The binder covered a largely loop-built surface of a redoxin family protein from Cytophagales, where tryptophans lay among charged and polar side chains. None of these designs was made or assayed; all structures and effects on binding are predictions.

Target sequence: MKKSLITLTLLFLIAGFCNAQNQPVPDYVTKQQFPDSVSQMQLTTTTGAKVTLEEILKKHQGKKVFLDFWASWCKDCLAGMPDLKKLISKTDGKVDYVFLSLDRNEEQWLSALEKYELVGDHYWLNQGWKNELTNYINLDWIPRYLILDEEGNVIMPKAIEAKDKRVEALLLK

Starting binder: QELELSEEDKEFARQYAGQFIRYQPENAEEMTDEQLYQYFKEHHPGMFVNKYEYLAVRQIVKELQ

Predicted starting complex, target first:
Amino acid sequence: MKKSLITLTLLFLIAGFCNAQNQPVPDYVTKQQFPDSVSQMQLTTTTGAKVTLEEILKKHQGKKVFLDFWASWCKDCLAGMPDLKKLISKTDGKVDYVFLSLDRNEEQWLSALEKYELVGDHYWLNQGWKNELTNYINLDWIPRYLILDEEGNVIMPKAIEAKDKRVEALLLK
Amino acid sequence: QELELSEEDKEFARQYAGQFIRYQPENAEEMTDEQLYQYFKEHHPGMFVNKYEYLAVRQIVKELQ
């Protein structure tokens, strides 16, 4: 019995790492705004200035926000860019796109922005993978998408593909 | 070569383990650290800032498997 429990726990953890897109997101993430402890977190702009997540999201009040966690080293993020660009085009004028990069290096992040020509609002998570925001949403895989409503409430806490039909349907409502 | 990892390095390595397993080649277990690190540098440039981070992640991945 004890060996079976340990084996199940280990398999569950390994499966979680290998298939992160199926891991649950905490219930508190959905249907509410980010708490102050998260929204006061600072990010780096493309000019090197620091801004809070609150300041970023205020720029987008009144529109749905597609929040995208990515990095230039992320093969799945790069492979998804054509579908993401199609989604951006379809939602033009209705949805604002905010990109949060997990790149380990500012120069690599800025180089990738130029190379891939992503249109949207771009910031660098210079604290890396472990911070108030990524902990709040239980981030364990990229790409990771969240959808916020016009008031900044999280209405979809997790998607990992731009062509996920739930994403387009929600963004166009 | 096994590293004595700090708790911070272990936490970092656990966060990357999923993407590491996803991106490694099928024959990764047969590759030396030099070969596999070069593979990541070529195919996923910037994933690791240095070889130490790569080694930390590979060590944790081996422990999980």
């Amino acid at each position: 019995m004890k060996k079976s429990l340990i084996t199940l726990t280990l398999l569950f953890l390994i499966a979680g790492f290998c298939n992160a897109q199926n891991q649950p997101v905490p219930d508190y993430v959905t249907k509410q705004q980010f708490p102050d402890s998260v929204s006061q977190m600072q990010l780096t702009t493309t000019t090197g200035a620091k801004v809070t997540l609150e300041e970023i999201l205020k720029k987008h009040q009144g529109k749905k926000v597609f929040l995208d966690f990515w990095a230039s080293w992320c093969k799945d993020c790069l492979a998804g860019m054509p579908d993401l660009k199609k989604l951006i085009s379809k939602t033009d004028g209705k949805v604002d796109y905010v990109f949060l990069s997990l790149d380990r290096n500012e120069e690599q992040w800025l180089s990738a922005l130029e190379k891939y020509e992503l249109v949207g609002d771009h910031y660098w998570l210079n604290q890396g993978w472990k911070n108030e925001l990524t902990n709040y949403i239980n981030l364990d895989w990229i790409p990771r998408y969240l959808i916020l409503d016009e008031e900044g409430n999280v209405i979809m806490p997790k998607a990992i593909e731009a062509k996920d039909k739930r994403v387009e349907a929600l963004l166009l409502k | 070569q096994e590293l004595e990892l700090s708790e911070e390095d272990k936490e970092f390595a656990r966060q990357y383990a999923g993407q590491f397993i996803r991106y490694q080649p099928e024959n990764a277990e047969e590759m030396t650290d030099e070969q596999l690190y070069q593979y990541f540098k070529e195919h996923h440039p910037g994933m690791f800032v240095n070889k130490y981070e790569y080694l930390a992640v590979r060590q944790i991945v081996k422990e999980l498997q």

The site included target Trp73, Trp129 and Trp141, bordered by Lys75, Asp76, Arg104, Gln108 and Lys130. The binder met it mainly through helix 1 and the loop after helix 2. Each mutant was built on, and compared with, the best design so far, called the working design.

## Mutant 1: Q15H/Q19H

Binder Gln15 rested on target Trp129, while Gln19 lay against Trp73 and Trp141 and hydrogen-bonded to the Ile142 backbone. The calculation strongly favored the double mutant, which became the working design. Both histidines kept these contacts; binder Tyr16 gained a hydrogen bond to Trp129, and Arg22 packed against target Asp76. Flat, polar imidazole rings may suit the tryptophans better than flexible amides.

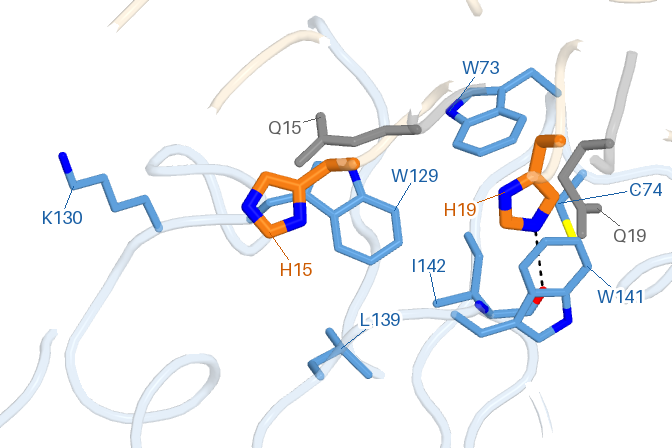
Q15H/Q19H near target Trp73, Trp129, Trp141 and Ile142, with old side chains gray, new ones orange and target residues blue. In every panel, a dashed line is a polar contact in that particular model; the text goes by what most predictions agree on, which may be fewer bonds.

## Mutant 2: E11T/E53P

Binder Glu11 and Glu53 formed salt bridges with target Lys130 and Arg104, respectively. Their replacement was disfavored. The binder adopted a different pose, with Thr11 on target Thr47 and Pro53 on target Gly120. Losing both charge pairs, or straining helix 3 with proline, could have caused the move.

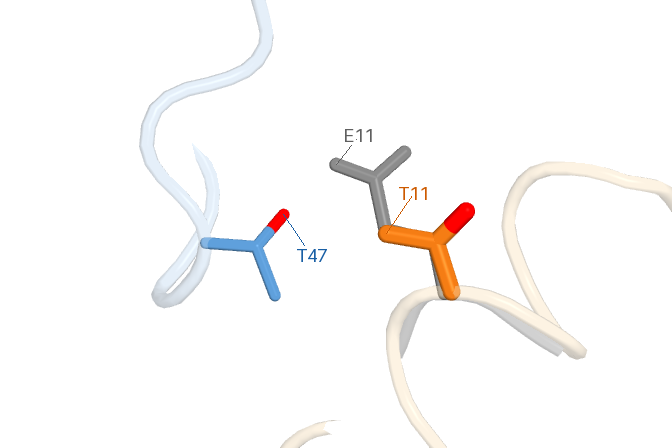
E11T near target Thr47, with the old binder overlaid on the new pose.

## Mutant 3: Y16F/E53R

Binder Tyr16 contacted target Trp73 and Trp129, hydrogen-bonding to the latter, and Glu53 paired with Arg104. This mutant was strongly disfavored by the calculation. No reliable pose emerged. Phenylalanine lacks the hydrogen-bonding hydroxyl, and Arg53 would face another arginine; either could have been responsible.

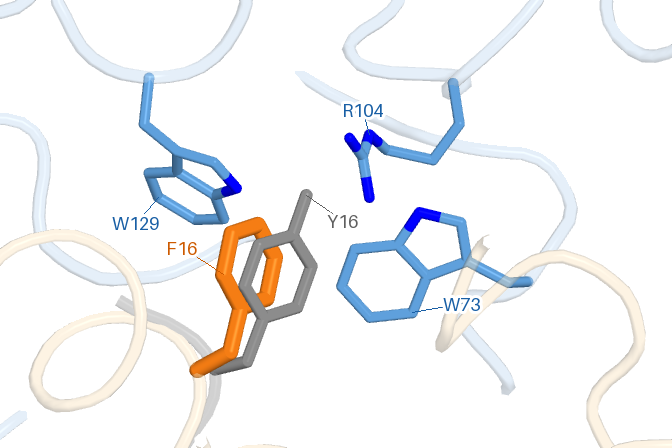
Y16F overlaid on the earlier pose, near target Trp73, Arg104 and Trp129.

## Mutant 4: E11M/Y16R

These mutations replaced binder Glu11, the partner of target Lys130, and Tyr16, which lay against Trp73 and Trp129. The calculation strongly disfavored them. Met11 made no stable contact, although binder Glu8 now touched Lys130. Arg16 kept Trp73 but lost Trp129 and approached target Arg104, which binder Phe12 no longer contacted. Charge repulsion probably compounded the lost aromatic packing.

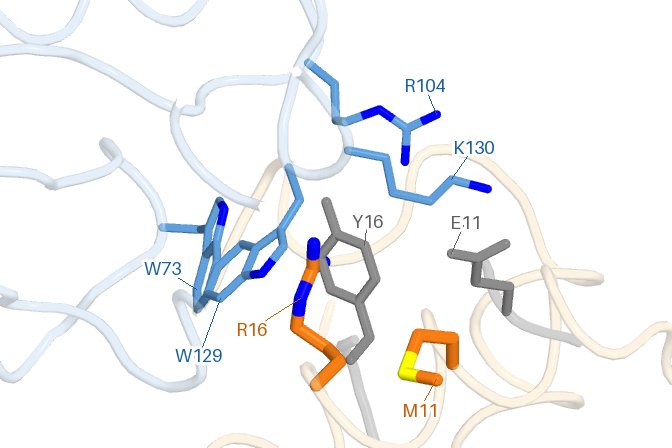
E11M/Y16R among target Trp73, Arg104, Trp129 and Lys130.

## Mutant 5: E29D/P45S

Both binder residues were in loops: Glu29 had no stable target contact, and Pro45 hydrogen-bonded through its backbone to target Gln108. The calculation was indifferent to the change. Ser45 kept the bond, which evidently did not require proline. Asp29 remained uninvolved, and binder Tyr23 added packing against Asp76.

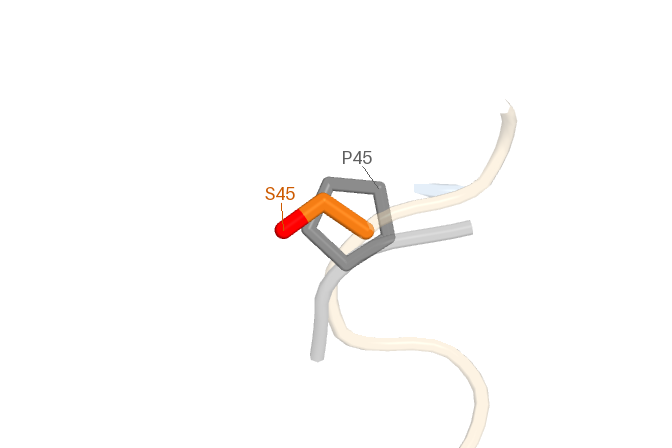
P45S, with no target residue close enough to draw.

## Mutant 6: H19Q/H43N

Binder His19, which contacted target Trp73, Trp141 and the Ile142 backbone, reverted to glutamine, and non-contacting His43 in helix 2 became asparagine. The pair was disfavored. Gln19 retained the same partners and Asn43 found none. This hinted that a ring fitted better between the tryptophans, although H43N may have contributed.

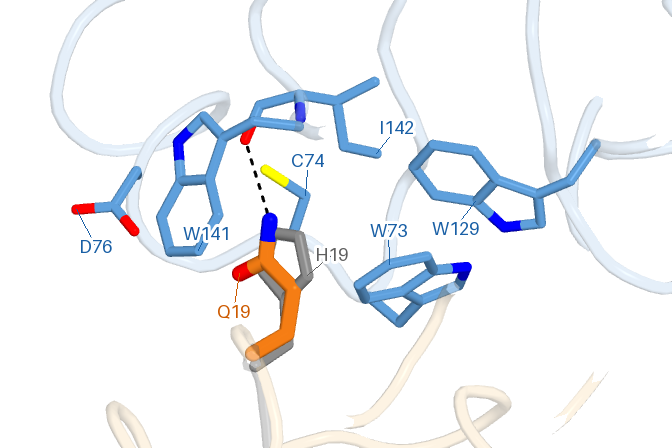
H19Q beside target Trp73, Trp141 and Ile142.

## Mutant 7: E29A/H43Y

Neither Glu29 nor His43 of the binder engaged the target consistently. Their replacement was neither favored nor disfavored. Ala29 and Tyr43 also stayed out of contact. This tolerance at position 43 made position 19 the likelier source of the preceding loss.

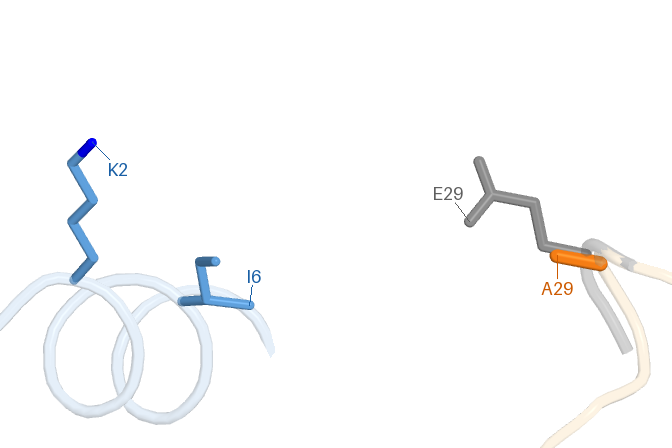
E29A with target Lys2 and Ile6.

## Mutant 8: E29Q/G46M

Binder Gly46, in the loop after helix 2, grazed target Trp73, Arg104 and Gln108; Glu29 had no steady partner. The calculation disfavored this mutant. Gln29 stayed free, Met46 packed against Gln108, and the backbone of binder Met47 hydrogen-bonded to Arg104. The added contacts did not explain the loss, but the loop may have needed glycine's conformational freedom.

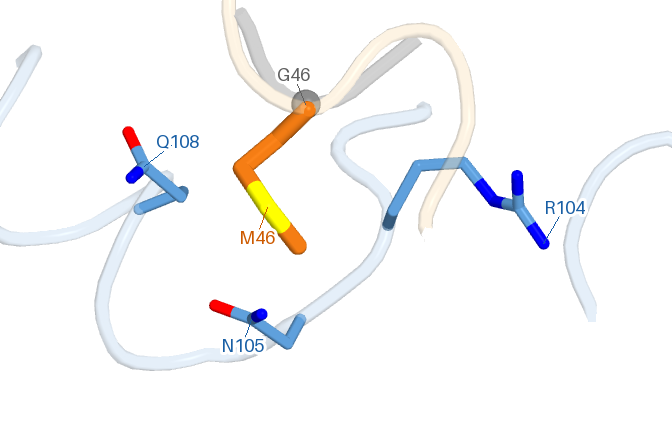
G46M near target Arg104, Asn105 and Gln108.

## Mutant 9: E11D/L64K

Binder Glu11 was paired with target Lys130, and Leu64, at the end of helix 3, brushed target Leu13. The result was essentially neutral. The shorter Asp11 scarcely reached Lys130, and Lys64 had no stable contact. The salt bridge thus seemed dispensable, at least with an acid still nearby.

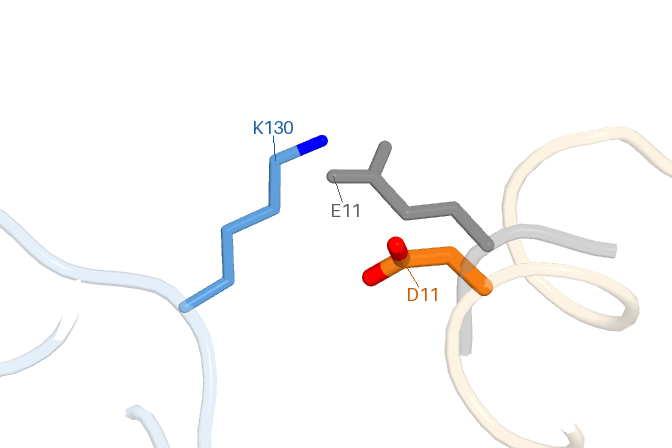
E11D near target Lys130.

## Mutant 10: F12W/G46H

Binder Phe12 lay against target Arg104, while Gly46 only skimmed Trp73, Arg104 and Gln108. Enlarging both was disfavored by the calculation. Trp12 still met Arg104, and His46 packed against and hydrogen-bonded to Gln108. A second loss on replacing Gly46 supported a preference for glycine, though the bulk of Trp12 could also have mattered.

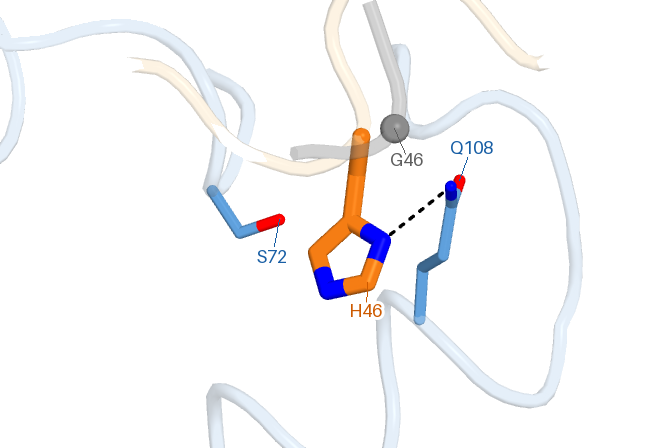
G46H near target Ser72 and Gln108.

## Mutant 11: H19Y/Y23D

Binder His19 sat against target Trp73 and Trp141. One helical turn away, Tyr23 packed on Trp73 and Lys75 and hydrogen-bonded to Asp76 and the backbone of Lys75 and Asp76. The mutant was heavily disfavored. Tyr19 kept the histidine's contacts and added Trp129, and binder Met47 bonded to Arg104. Asp23, however, touched only Lys75, and binder Arg22 lost its packing on Asp76. Dismantling the Tyr23 network, with an acid placed near Asp76, was the likelier cause.

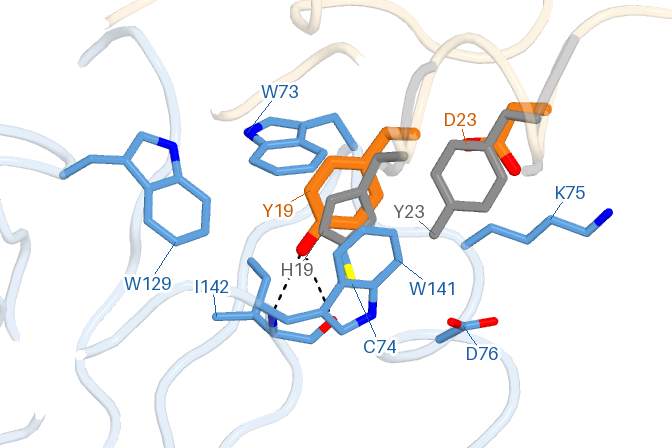
H19Y/Y23D with target Trp73, Lys75, Asp76, Trp129 and Trp141.

## Mutant 12: Y23M/E29F

Binder Tyr23, with its packing and hydrogen bonds around target Lys75 and Asp76, was mutated together with non-contacting Glu29. The calculation came out strongly against the pair. Met23 still touched Trp73 and Lys75 but formed no hydrogen bonds, Arg22 again lost its packing on Asp76, and Phe29 made no stable contact. Hydrophobic bulk apparently could not replace tyrosine's ring and hydroxyl.

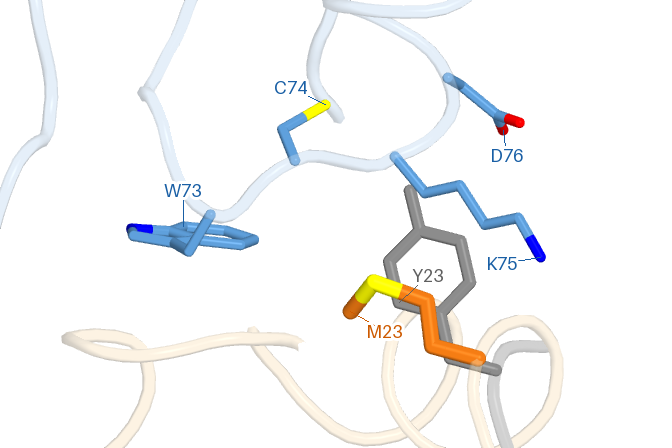
Y23M beside target Trp73, Cys74, Lys75 and Asp76.

## Mutant 13: K10R/G18P

In binder helix 1, Lys10 had no stable contact and Gly18 lightly touched target Phe17 and Trp141. This mutant was favored and became the working design. Arg10 remained free, whereas Pro18 packed against Trp141. Although proline often disrupts helices, its ring may have supplied a compact nonpolar surface for the indole. Its effect was not separated from that of K10R.

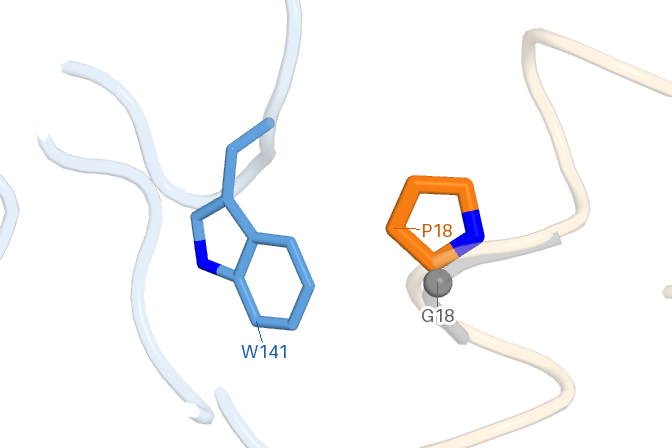
G18P beside target Trp141.

## Mutant 14: R14E/H44N

Binder Arg14 in helix 1 lacked a steady partner, and loop residue His44 rested on target Lys75. The calculation showed no clear preference, so neither mutation was kept. Glu14 made no stable contact, while Asn44 traded Lys75 for a hydrogen bond to the Trp73 backbone. Binder His19 reached Trp129 and the Met47 backbone bonded to Arg104, but Arg22 lost its packing on Asp76. Gains and losses may have canceled.

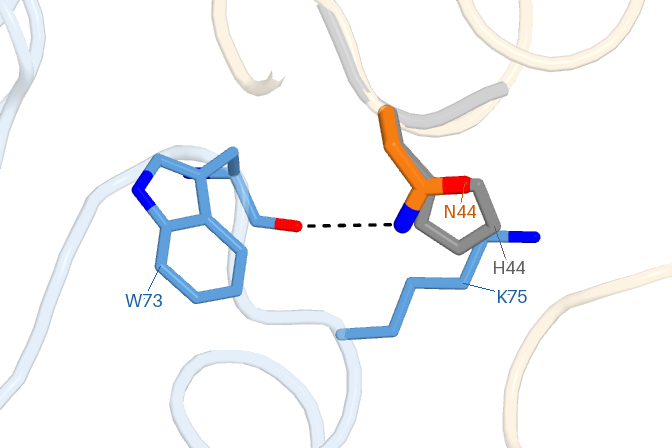
H44N near target Trp73 and Lys75.

## Mutant 15: H44N/L64Q

Here binder His44, on target Lys75, was mutated alongside Leu64, which grazed Leu13. The calculation favored the combination, making it the working design. Asn44 again bonded to the Trp73 backbone, as did Met47 to Arg104, while Gln64 had no stable contact. The small amide plausibly anchored the loop. The contrast with mutant 14 suggested that R14E had masked a benefit or that L64Q supplied one.

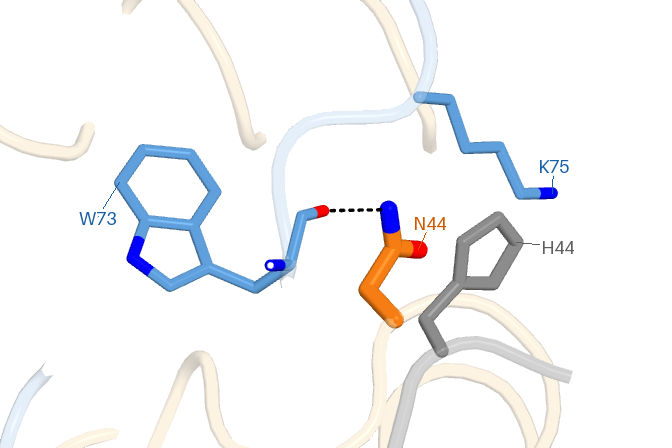
H44N with target Trp73 and Lys75.

## Mutant 16: I21L/V49T

Binder Ile21 in helix 1 had no consistent target contact, and loop residue Val49 leaned on target Arg104. The mutant was about as favorable as the working design. Leu21 remained unengaged and Thr49 kept the Arg104 contact, probably because threonine closely matches valine in shape.

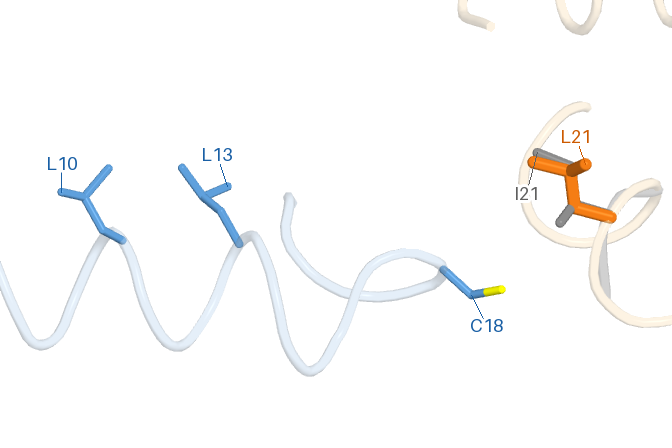
I21L with target Leu10, Leu13 and Cys18.

## Mutant 17: R14E/I21L

Neither binder Arg14 nor Ile21 held a stable contact with the target. Mutating them together was disfavored by the calculation. Glu14 and Leu21 gained no partners, so contacts offered no explanation. Read with mutants 14 to 16, the result pointed tentatively to R14E, perhaps through altered charge balance in helix 1.

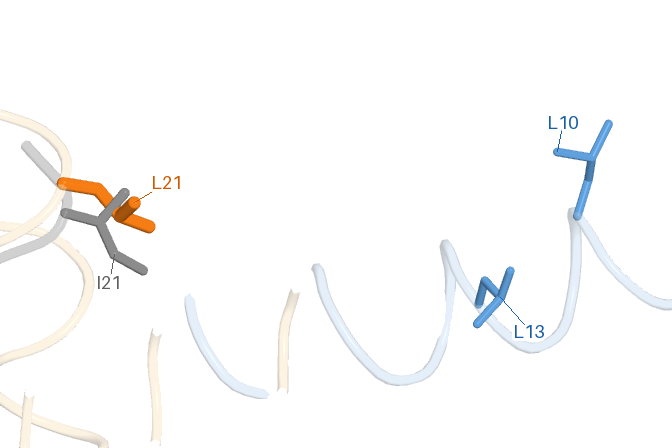
I21L with target Leu10 and Leu13.

## Final design and target preferences

Mutant 15, carrying K10R/Q15H/G18P/Q19H/H44N/L64Q, was the best overall. It was strongly favored over the starting binder and had a confidently predicted interface.

Final binder: QELELSEEDREFARHYAPHFIRYQPENAEEMTDEQLYQYFKEHNPGMFVNKYEYLAVRQIVKEQQ

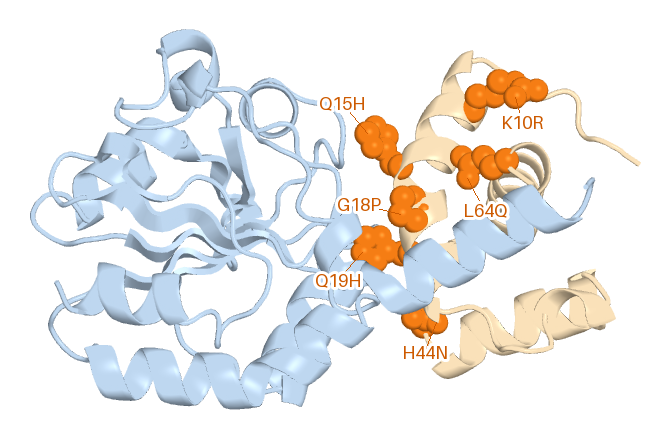
The final complex, with the target pale blue, the binder pale orange and side chains differing from the start as orange spheres.

The predictions favored rings along binder helix 1 facing the target's tryptophans: His15 on Trp129, Tyr16 on Trp73 and Trp129, Pro18 on Trp141, and His19 against all three. Hydrogen-bonding ability also appeared to matter, with Tyr16 bonding to Trp129, His19 to the Ile142 backbone, and Tyr23 to Lys75 and Asp76. Binder Arg22 and Glu53 supplied complementary charges for target Asp76 and Arg104, while position 11, near Lys130, accepted either acid.

In the binder loop, the favored arrangement was a small amide at 44 for the Trp73 backbone, glycine at 46, and backbone hydrogen bonds from 45 and 47 to Gln108 and Arg104. Ser45 and Thr49 were tolerated. Although mutations always came in pairs, the predictions argued against replacing Tyr16 or Tyr23, removing the acid at 11 or 53, placing positive charge near target Arg104, adding bulk at 46 and, less certainly, introducing glutamate at 14.